# Mutating a nanobody against a Streptomyces excisionase

Target excisionase: MASTIAQPTLPKLDLVTYKEAKALFAETGHAVSESTMRRWMKEGGRVTVRMAGGVYVSFSDLLVAHGDWVAAAATIP

Starting nanobody: QLQLVESGGGLVQAGGSMRLSCAASRNIVNKPMGWHRQAPGKQRELVAKIIFSLTRYADSVKGRFTISRDNTKNTVYLQMNSLKVEDTAVYYCAATDLAPKREYWGQGTQVTVSS

A model of the two together, with the target as the first chain:
């Protein structure tokens, strides 16, 4: 559980599920699978939060990971 | 240095409607935005959020409240319909920068729902 105080039914502004993040990336023209994002968070040791609606991650963290991933891909022949 | 100013609060009868506005001093197009509320003696809770076109709502307001954004006016709205006495609270507009992460808050606007 994410909190020892009253449990909100809506996570903080920046927290999204991987499904939501996939839709947000697609909206901005970036196709990214949920499995790829899960791998980014696991490899980066980033914190996830379990709440009533499932597993949530910081969209800020996903944006950083996405940027790193694109940069790494651009440097591979 | 983003300033958020809420307006539109006041007294409304139960079953009524009210629209809150949150004017931002700078561009909000890429910022998660949301409305929080805090009733006396309770913790502040997020009731609605918007990230680009994604909207989400707390279960207690789902189907009654609608968050929207007009990026050309740097303004976020909360349309509140079918208001209940338990919706009485101070409503705060909030925004989050994503990189680096930073939170901004308005001063709040009182919404009072009378029976």
């Amino acid at each position: 559980m994410a909190s020892t105080i009253a449990q909100p039914t809506l996570p903080k502004l920046d927290l999204v599920t991987y499904k939501e993040a996939k839709a947000l990336f697609a909206e901005t023209g970036h196709a990214v699978s949920e499995s790829t994002m899960r791998r980014w968070m696991k490899e980066g040791g980033r914190v996830t939060v379990r709440m009533a609606g499932g597993v949530y991650v910081s969209f800020s963290d996903l944006l950083v990971a996405h940027g790193d991933w694109v940069a790494a891909a651009a440097t591979i022949p | 240095q983003l300033q958020l100013v809420e307006s539109g609060g006041g007294l409304v009868q139960a079953g009524g409607s009210m629209r809150l506005s949150c004017a931002a001093s700078r561009n909000i197009v890429n910022k998660p935005m949301g409305w929080h509320r805090q009733a006396p003696g309770k913790q502040r809770e997020l009731v609605a959020k918007i990230i680009f076109s994604l909207t989400r709502y707390a279960d207690s307001v789902k189907g009654r409240f609608t968050i929207s954004r007009d990026n050309t006016k740097n303004t976020v709205y909360l349309q509140m319909n079918s208001l209940k006495v338990e919706d009485t609270a101070v409503y705060y507009c909030a925004a989050t920068d994503l990189a680096p992460k930073r939170e901004y808050w308005g001063q709040g606007t009182q919404v009072t729902v009378s029976s």

The site combines a target loop carrying L10, K12, L13 and D14 with a helical surface, where hydrophobic L24, F59 and L63 lie alongside acidic E20 and E27. Numbering is sequential along each chain and follows no antibody scheme.

All structures and changes in binding here are computed predictions, unconfirmed by experiment. Each step is compared with the working design, the best so far, and its mutations are dropped unless stated otherwise.

## G to V at position 34, A to K at position 95

Is there room for larger side chains in CDR1 and CDR3?

The variant scores far below the working design. Both original residues only graze target L13, and the mutant cannot be placed reliably. Crowding near that leucine is plausible, though either mutation could be responsible.

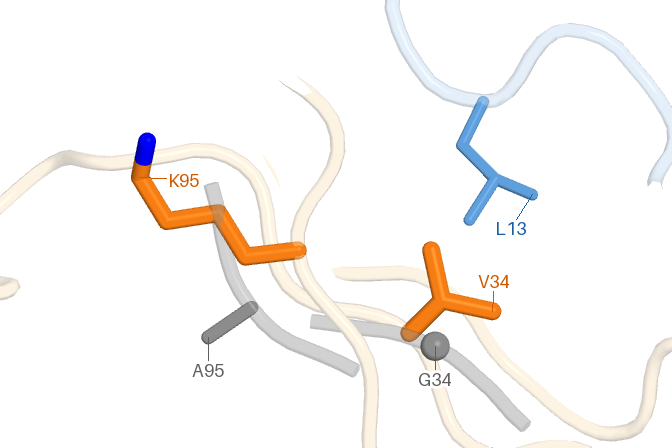
G to V at position 34 and A to K at position 95 near target L13, with old side chains gray, new ones orange and target residues blue. Only one of the repeated predictions is pictured each time, with dashes for its possible hydrogen bonds; the text counts only contacts that most of the models share.

## I to G at position 51, S to H at position 53

What if CDR2 loses one side chain and enlarges another?

Predicted affinity is much lower. Binder I51 rested against target L24 and F59, while S53 hydrogen-bonded to target E27. No dependable complex emerges, perhaps because both hydrophobic and polar contacts are disturbed.

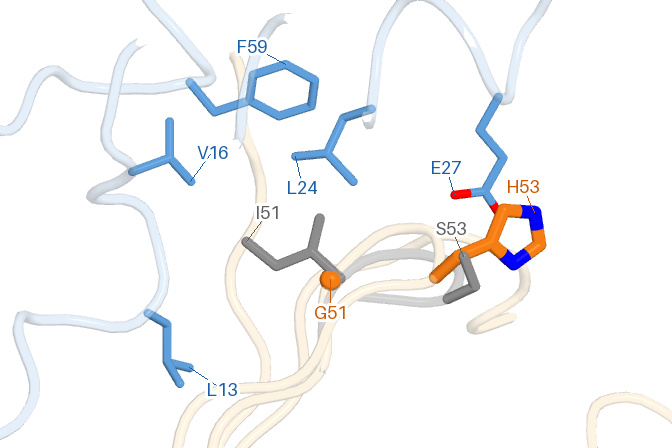
I to G at position 51 and S to H at position 53, overlaid on the earlier pose near target L24, E27 and F59.

## S to P at position 53, L to F at position 54, R to Y at position 56

How do three rings fare in CDR2?

They are predicted to destabilize the complex greatly, leaving its geometry uncertain. Proline lacks the hydrogen-bond donors serine offered target E27, and tyrosine cannot reproduce arginine's salt bridge to target E20. Phenylalanine also adds bulk where leucine met target E20 and L24.

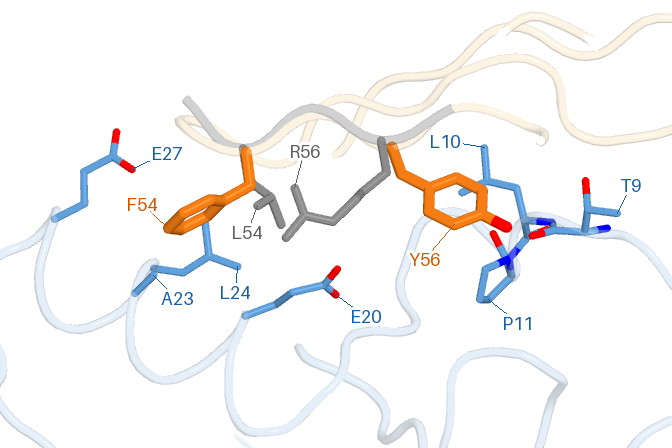
L to F at position 54 and R to Y at position 56, overlaid on the earlier pose near target E20 and L24.

## P to A at position 32

What does removing a CDR1 proline do?

Predicted affinity is higher, and A32 joins the working design. Alanine sits against target L13 as proline did. Binder T96 now reaches that leucine too, while I51 loses target F59. Removing the ring may let the loops settle better around target L13.

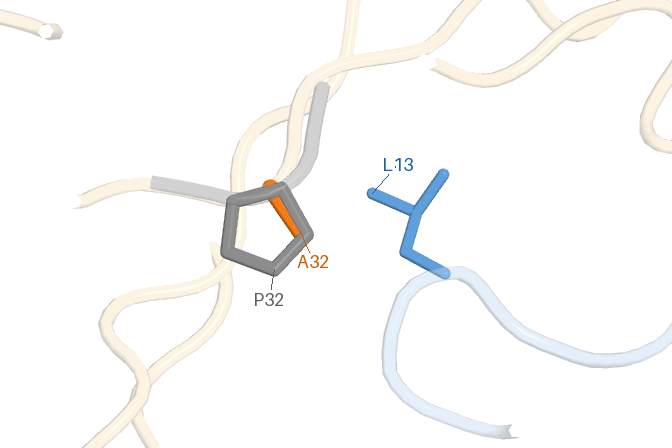
P to A at position 32 beside target L13.

## T to E at position 96

Does an acid suit this CDR3 position?

Here it scores below the working design. Glutamate keeps threonine's contact with target L13 but also lies against target D14. Repulsion between the acids probably outweighs the added packing, including binder I51's renewed contact with target F59.

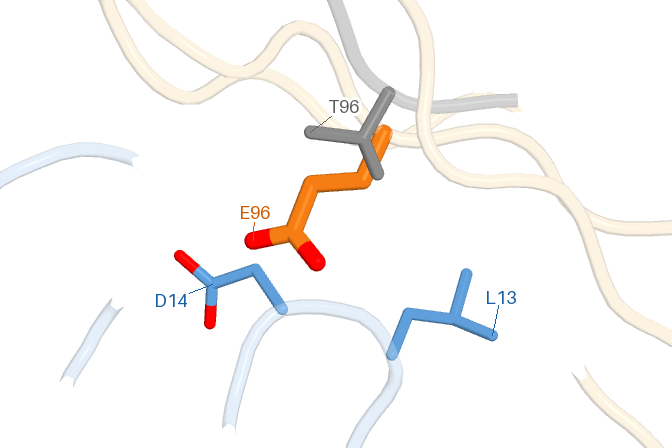
T to E at position 96 beside target L13 and D14.

## S to Y at position 53, Y to L at position 57

Can CDR2 trade one tyrosine for another?

Predicted affinity falls sharply, and no trustworthy pose remains. Binder Y57 only brushed target L10, whereas S53 hydrogen-bonded to target E27. Replacing the small serine is therefore the likelier cause, though this step does not isolate it.

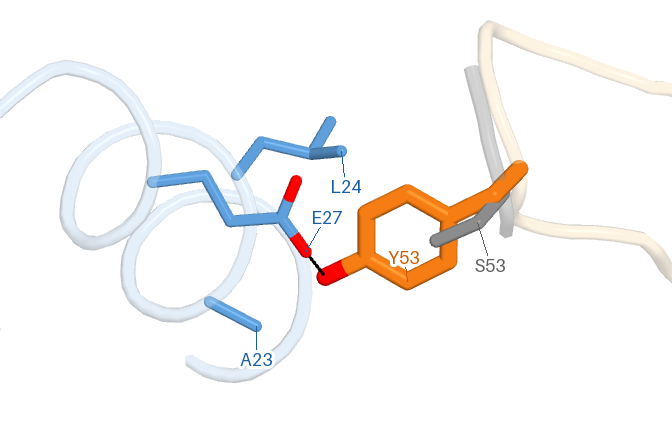
S to Y at position 53 near target A23, L24 and E27.

## G to R at position 34, S to T at position 53

What comes of pairing a drastic mutation with a conservative one?

The pair scores far below the working design, with no settled placement. Arginine may not fit where glycine skimmed target L13. Threonine retains a hydroxyl, but its methyl group could hinder bonding to target E27.

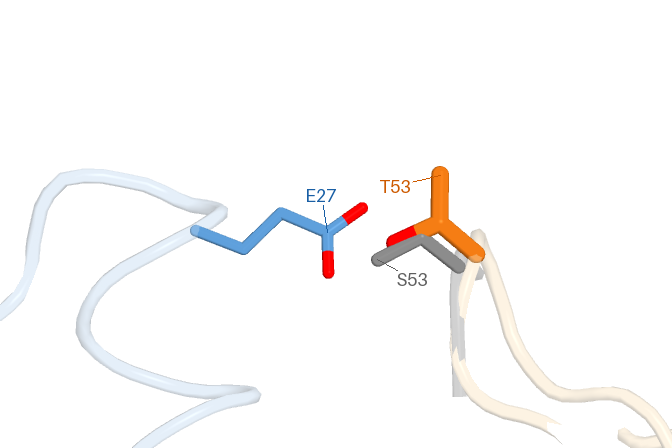
S to T at position 53, overlaid on the earlier pose beside target E27.

## K to L at position 49, S to K at position 53, R to M at position 56

Can the positive charge in CDR2 be rearranged?

This arrangement is predicted to be strongly destabilizing. Binder K49 hydrogen-bonded to the target backbone at K12 and L15, S53 bonded to target E27, and R56 paired with target E20. Leucine and methionine side chains cannot make such bonds, a likely cost, although no reliable structure shows it.

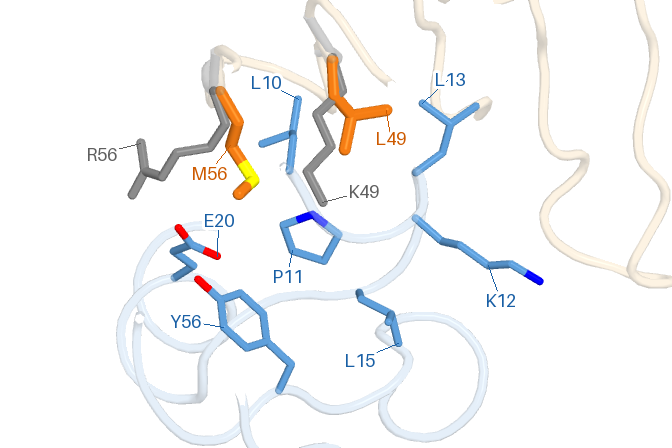
K to L at position 49 and R to M at position 56, overlaid on the earlier pose near target K12, L15 and E20.

## I to W at position 51

How does a larger hydrophobic residue fare in CDR2?

It scores far below the working design. Isoleucine lay against target L24, and with tryptophan the nanobody finds no convincing position. This single mutation suggests that space here is limited.

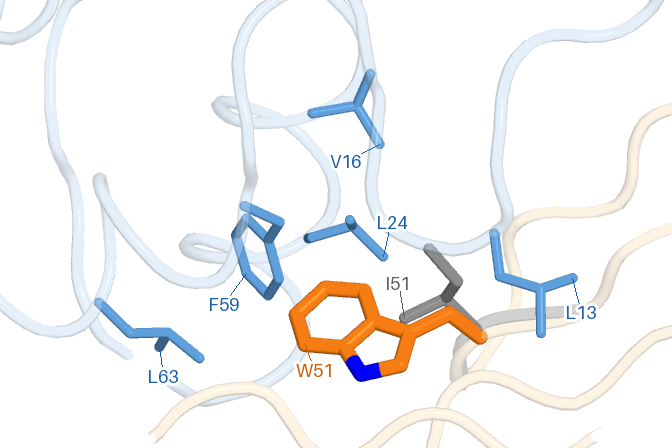
I to W at position 51, overlaid on the earlier pose near target L24 and F59.

## F to R at position 52, A to I at position 99

What if CDR2 gains a charge and CDR3 gains bulk?

Predicted affinity is much higher, and both mutations are kept. Phenylalanine touched target L24 and T28. Arginine still lies against L24 and adds a hydrogen bond to its backbone. Isoleucine reaches hydrophobic target L63, where alanine only grazed target S60.

Either mutation could supply the gain. Elsewhere, binder W105 picks up target L10, while K49 loses its bond to target K12 and T96 eases away from target L13.

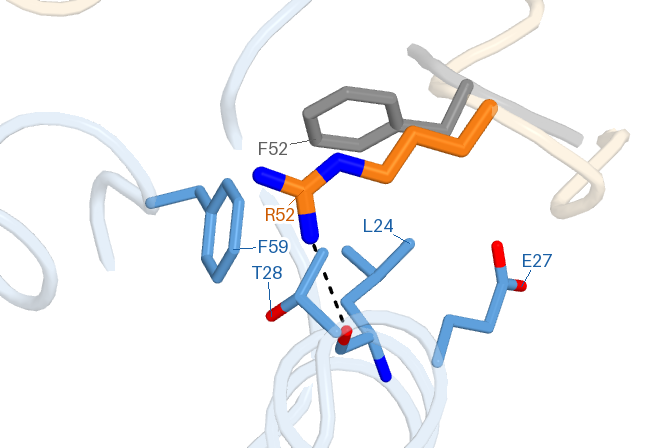
F to R at position 52 near target L24, E27, T28 and F59.

## T to I at position 55, T to E at position 96, P to T at position 100

How does glutamate 96 fare in different company?

The trio scores above the working design and is carried forward. Binder T96 was hardly touching the target loop. E96 now forms a salt bridge with target K12 and hydrogen-bonds to the backbone of target L13 and D14. These bonds, absent in its earlier appearance, may offset the continuing repulsion from D14.

Positions 55 and 100 make no lasting target contact before or after, but they, or the mutations kept from the previous step, may help position E96. Binder I51 also moves from target L24 to D14 and F59, K101 gains a backbone hydrogen bond to target K12, and I99 loses target L63.

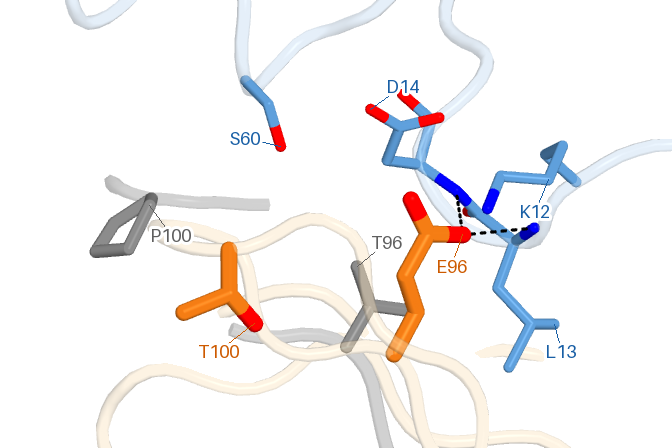
T to E at position 96 and P to T at position 100 with target K12, L13, D14 and S60.

## I to L at position 51, L to Y at position 54, E to H at position 96

What follows from an isomer swap and two aromatic rings?

Predicted affinity drops steeply. Binder L51 preserves isoleucine's contacts. Y54 gains a hydrogen bond to target E20 but gives up target V16 and L24. H96 bonds to target D14 but loses the salt bridge to target K12 and both backbone bonds. The new bonds apparently cannot repay these losses.

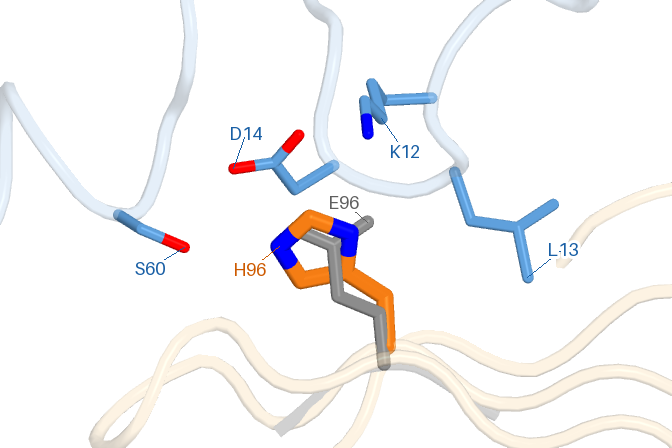
E to H at position 96 near target K12, L13 and D14.

## S to R at position 53

Does a positive charge in place of this CDR2 serine help?

It is predicted to destabilize the complex. Serine hydrogen-bonded to target E27, whereas arginine merely leans on it without forming a salt bridge. Bond geometry seems to matter more here than opposite charge.

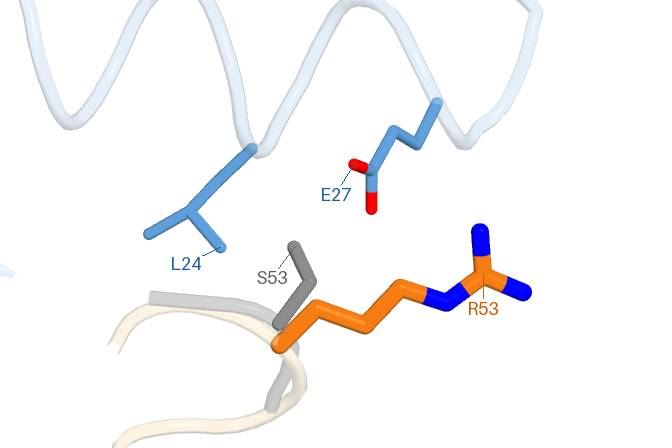
S to R at position 53 beside target L24 and E27.

## I to Y at position 51, R to M at position 56

What if CDR2 gains a ring and loses a charge?

The variant scores far below the working design and cannot be positioned with confidence. Tyrosine may crowd target D14 and F59, which isoleucine touched. Methionine can replace neither arginine's salt bridge to target E20 nor its bond to the backbone of target L15.

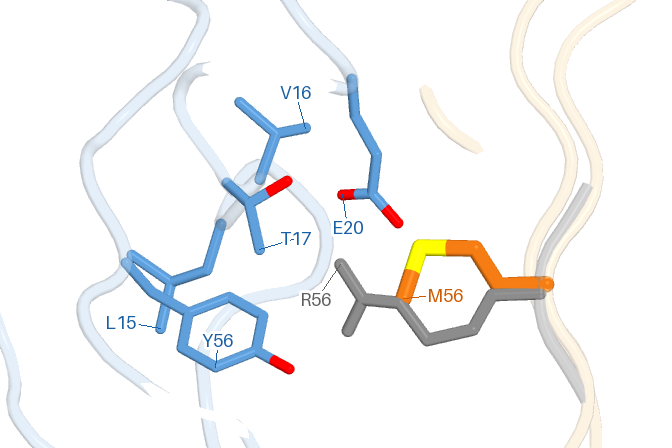
R to M at position 56, overlaid on the earlier pose near target L15, E20 and Y56.

## R to Q at position 52, R to S at position 56

Can neutral polar residues replace two CDR2 arginines?

Predicted affinity is lower. Binder R52 by now only skims target L24 and T28, and glutamine restores packing against L24. Serine, however, loses arginine's contacts with target L15, E20 and Y56, which is probably the main cost.

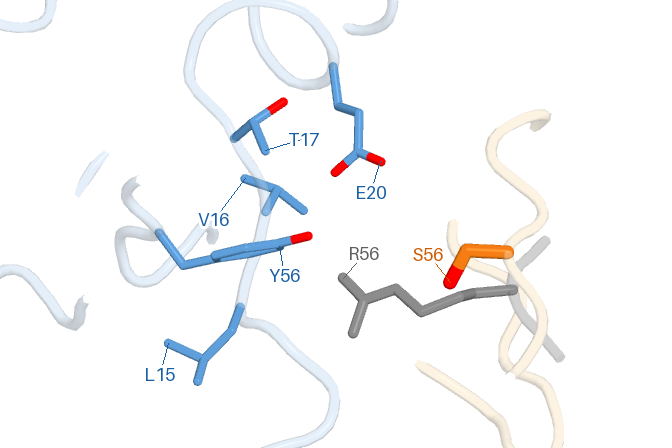
R to S at position 56 near target L15, E20 and Y56.

## L to D at position 54, E to Q at position 103

What happens when a negative charge moves from CDR3 to CDR2?

The complex is predicted to be far less stable. Aspartate loses leucine's contact with target V16 and brings like charge near target E20. Glutamine gives up binder E103's salt bridge to target K12. Both changes look unfavorable, and binder E96 and K101 each lose a hydrogen bond as well.

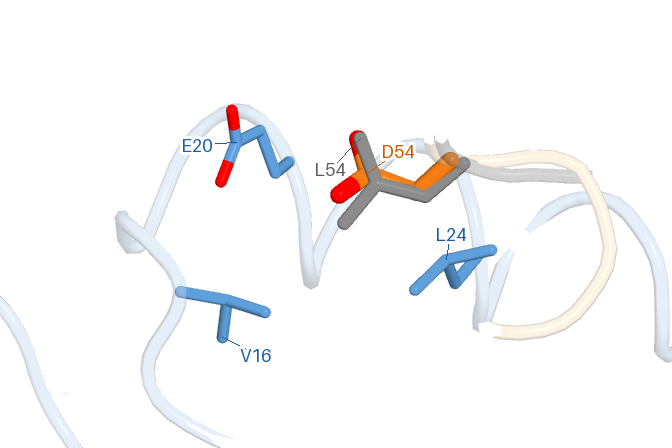
L to D at position 54 near target V16, E20 and L24.

## I to S at position 51, E to D at position 103

Will shorter side chains serve in CDR2 and CDR3?

They score far below the working design, with no credible pose. Serine probably cannot fill isoleucine's place against target D14 and F59, and aspartate may fall short of target K12 despite keeping the charge.

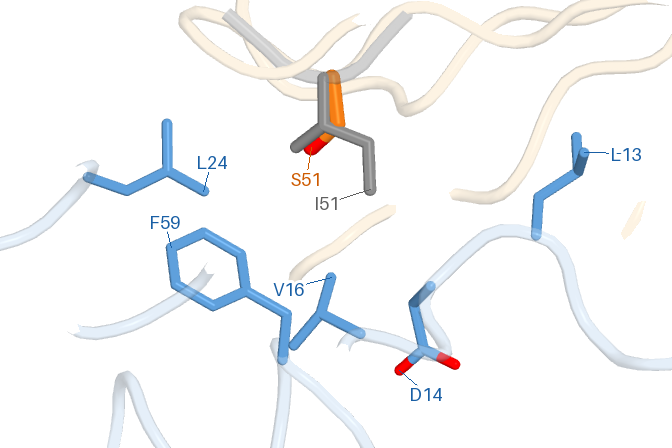
I to S at position 51, overlaid on the earlier pose near target D14 and F59.

## S to T at position 53, A to D at position 95

What do an extra methyl group and an extra acid do?

Predicted affinity is far lower, and the nanobody shifts. Serine's hydrogen bond to target E27 disappears, as does alanine's faint contact with target L13. Neither new residue holds a target contact, and their separate effects are unknown.

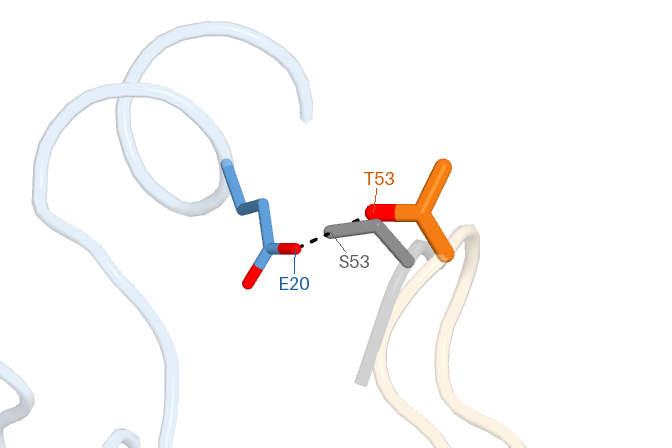
S to T at position 53 with target E20, the old binder overlaid on the new pose.

## R to G at position 52, E to Y at position 96

How does the nanobody fare without these two charges?

It scores below the working design, and the pose moves. Glycine loses arginine's already marginal contacts. Tyrosine lies against target P11, L13 and D14 and hydrogen-bonds to D14, but this apparently does not replace glutamate's backbone bonds and salt bridge to target K12.

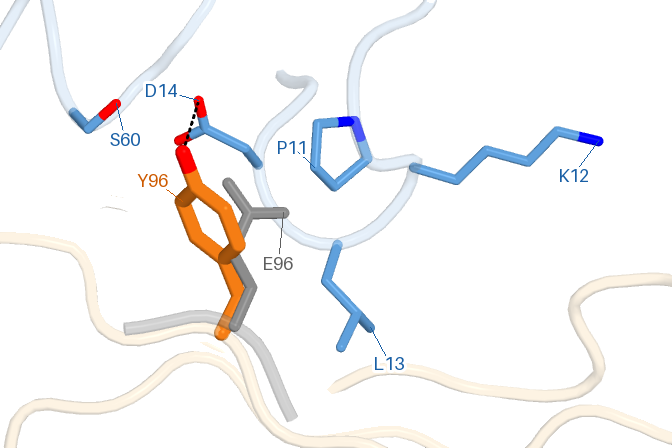
E to Y at position 96 near target P11, K12, L13 and D14.

## The resulting design

The best design overall: QLQLVESGGGLVQAGGSMRLSCAASRNIVNKAMGWHRQAPGKQRELVAKIIRSLIRYADSVKGRFTISRDNTKNTVYLQMNSLKVEDTAVYYCAAEDLITKREYWGQGTQVTVSS

It carries P to A at position 32, F to R at position 52, T to I at position 55, T to E at position 96, A to I at position 99 and P to T at position 100. It scores far above the starting nanobody, and its interface is modelled with confidence.

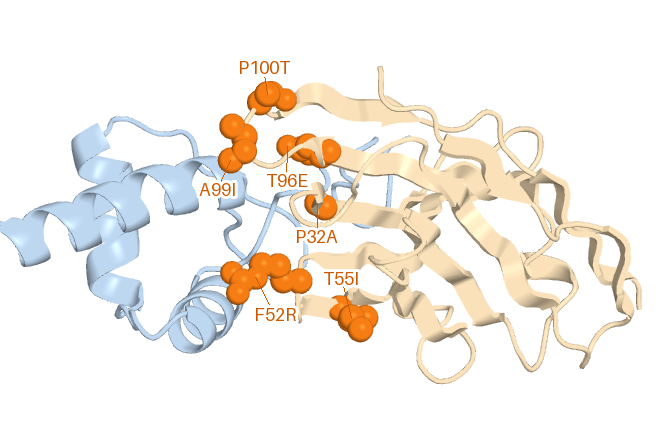
The final complex, with the target pale blue, the binder pale orange and side chains that differ from the start as orange spheres.

## What this target wants

Along the target loop, the predictions favor packing around L13 from binder A32, H36 and K49, and against L10 from binder R44 and W105. Binder K49 also bonds to the loop's backbone, while E96 and E103 pair with target K12. Glutamate at 96 appears useful only when it reaches that lysine and the nearby backbone.

On the helical surface, they favor medium-sized hydrophobic residues at binder positions 51 and 54, serine at 53 for target E27, and arginine at 56 for target E20. Binder L98, never mutated, covers target F59 and L63. Binder R52 and I99 together bring the largest predicted gain, though their new contacts fade in the final model.

The predictions argue against tryptophan at 51 and arginine at 53. On the less direct evidence of combined mutations, they also disfavor shrinking 51, other replacements of S53, bulk or charge at 34 and 95, an acid at 54, and loss of the arginine at 56.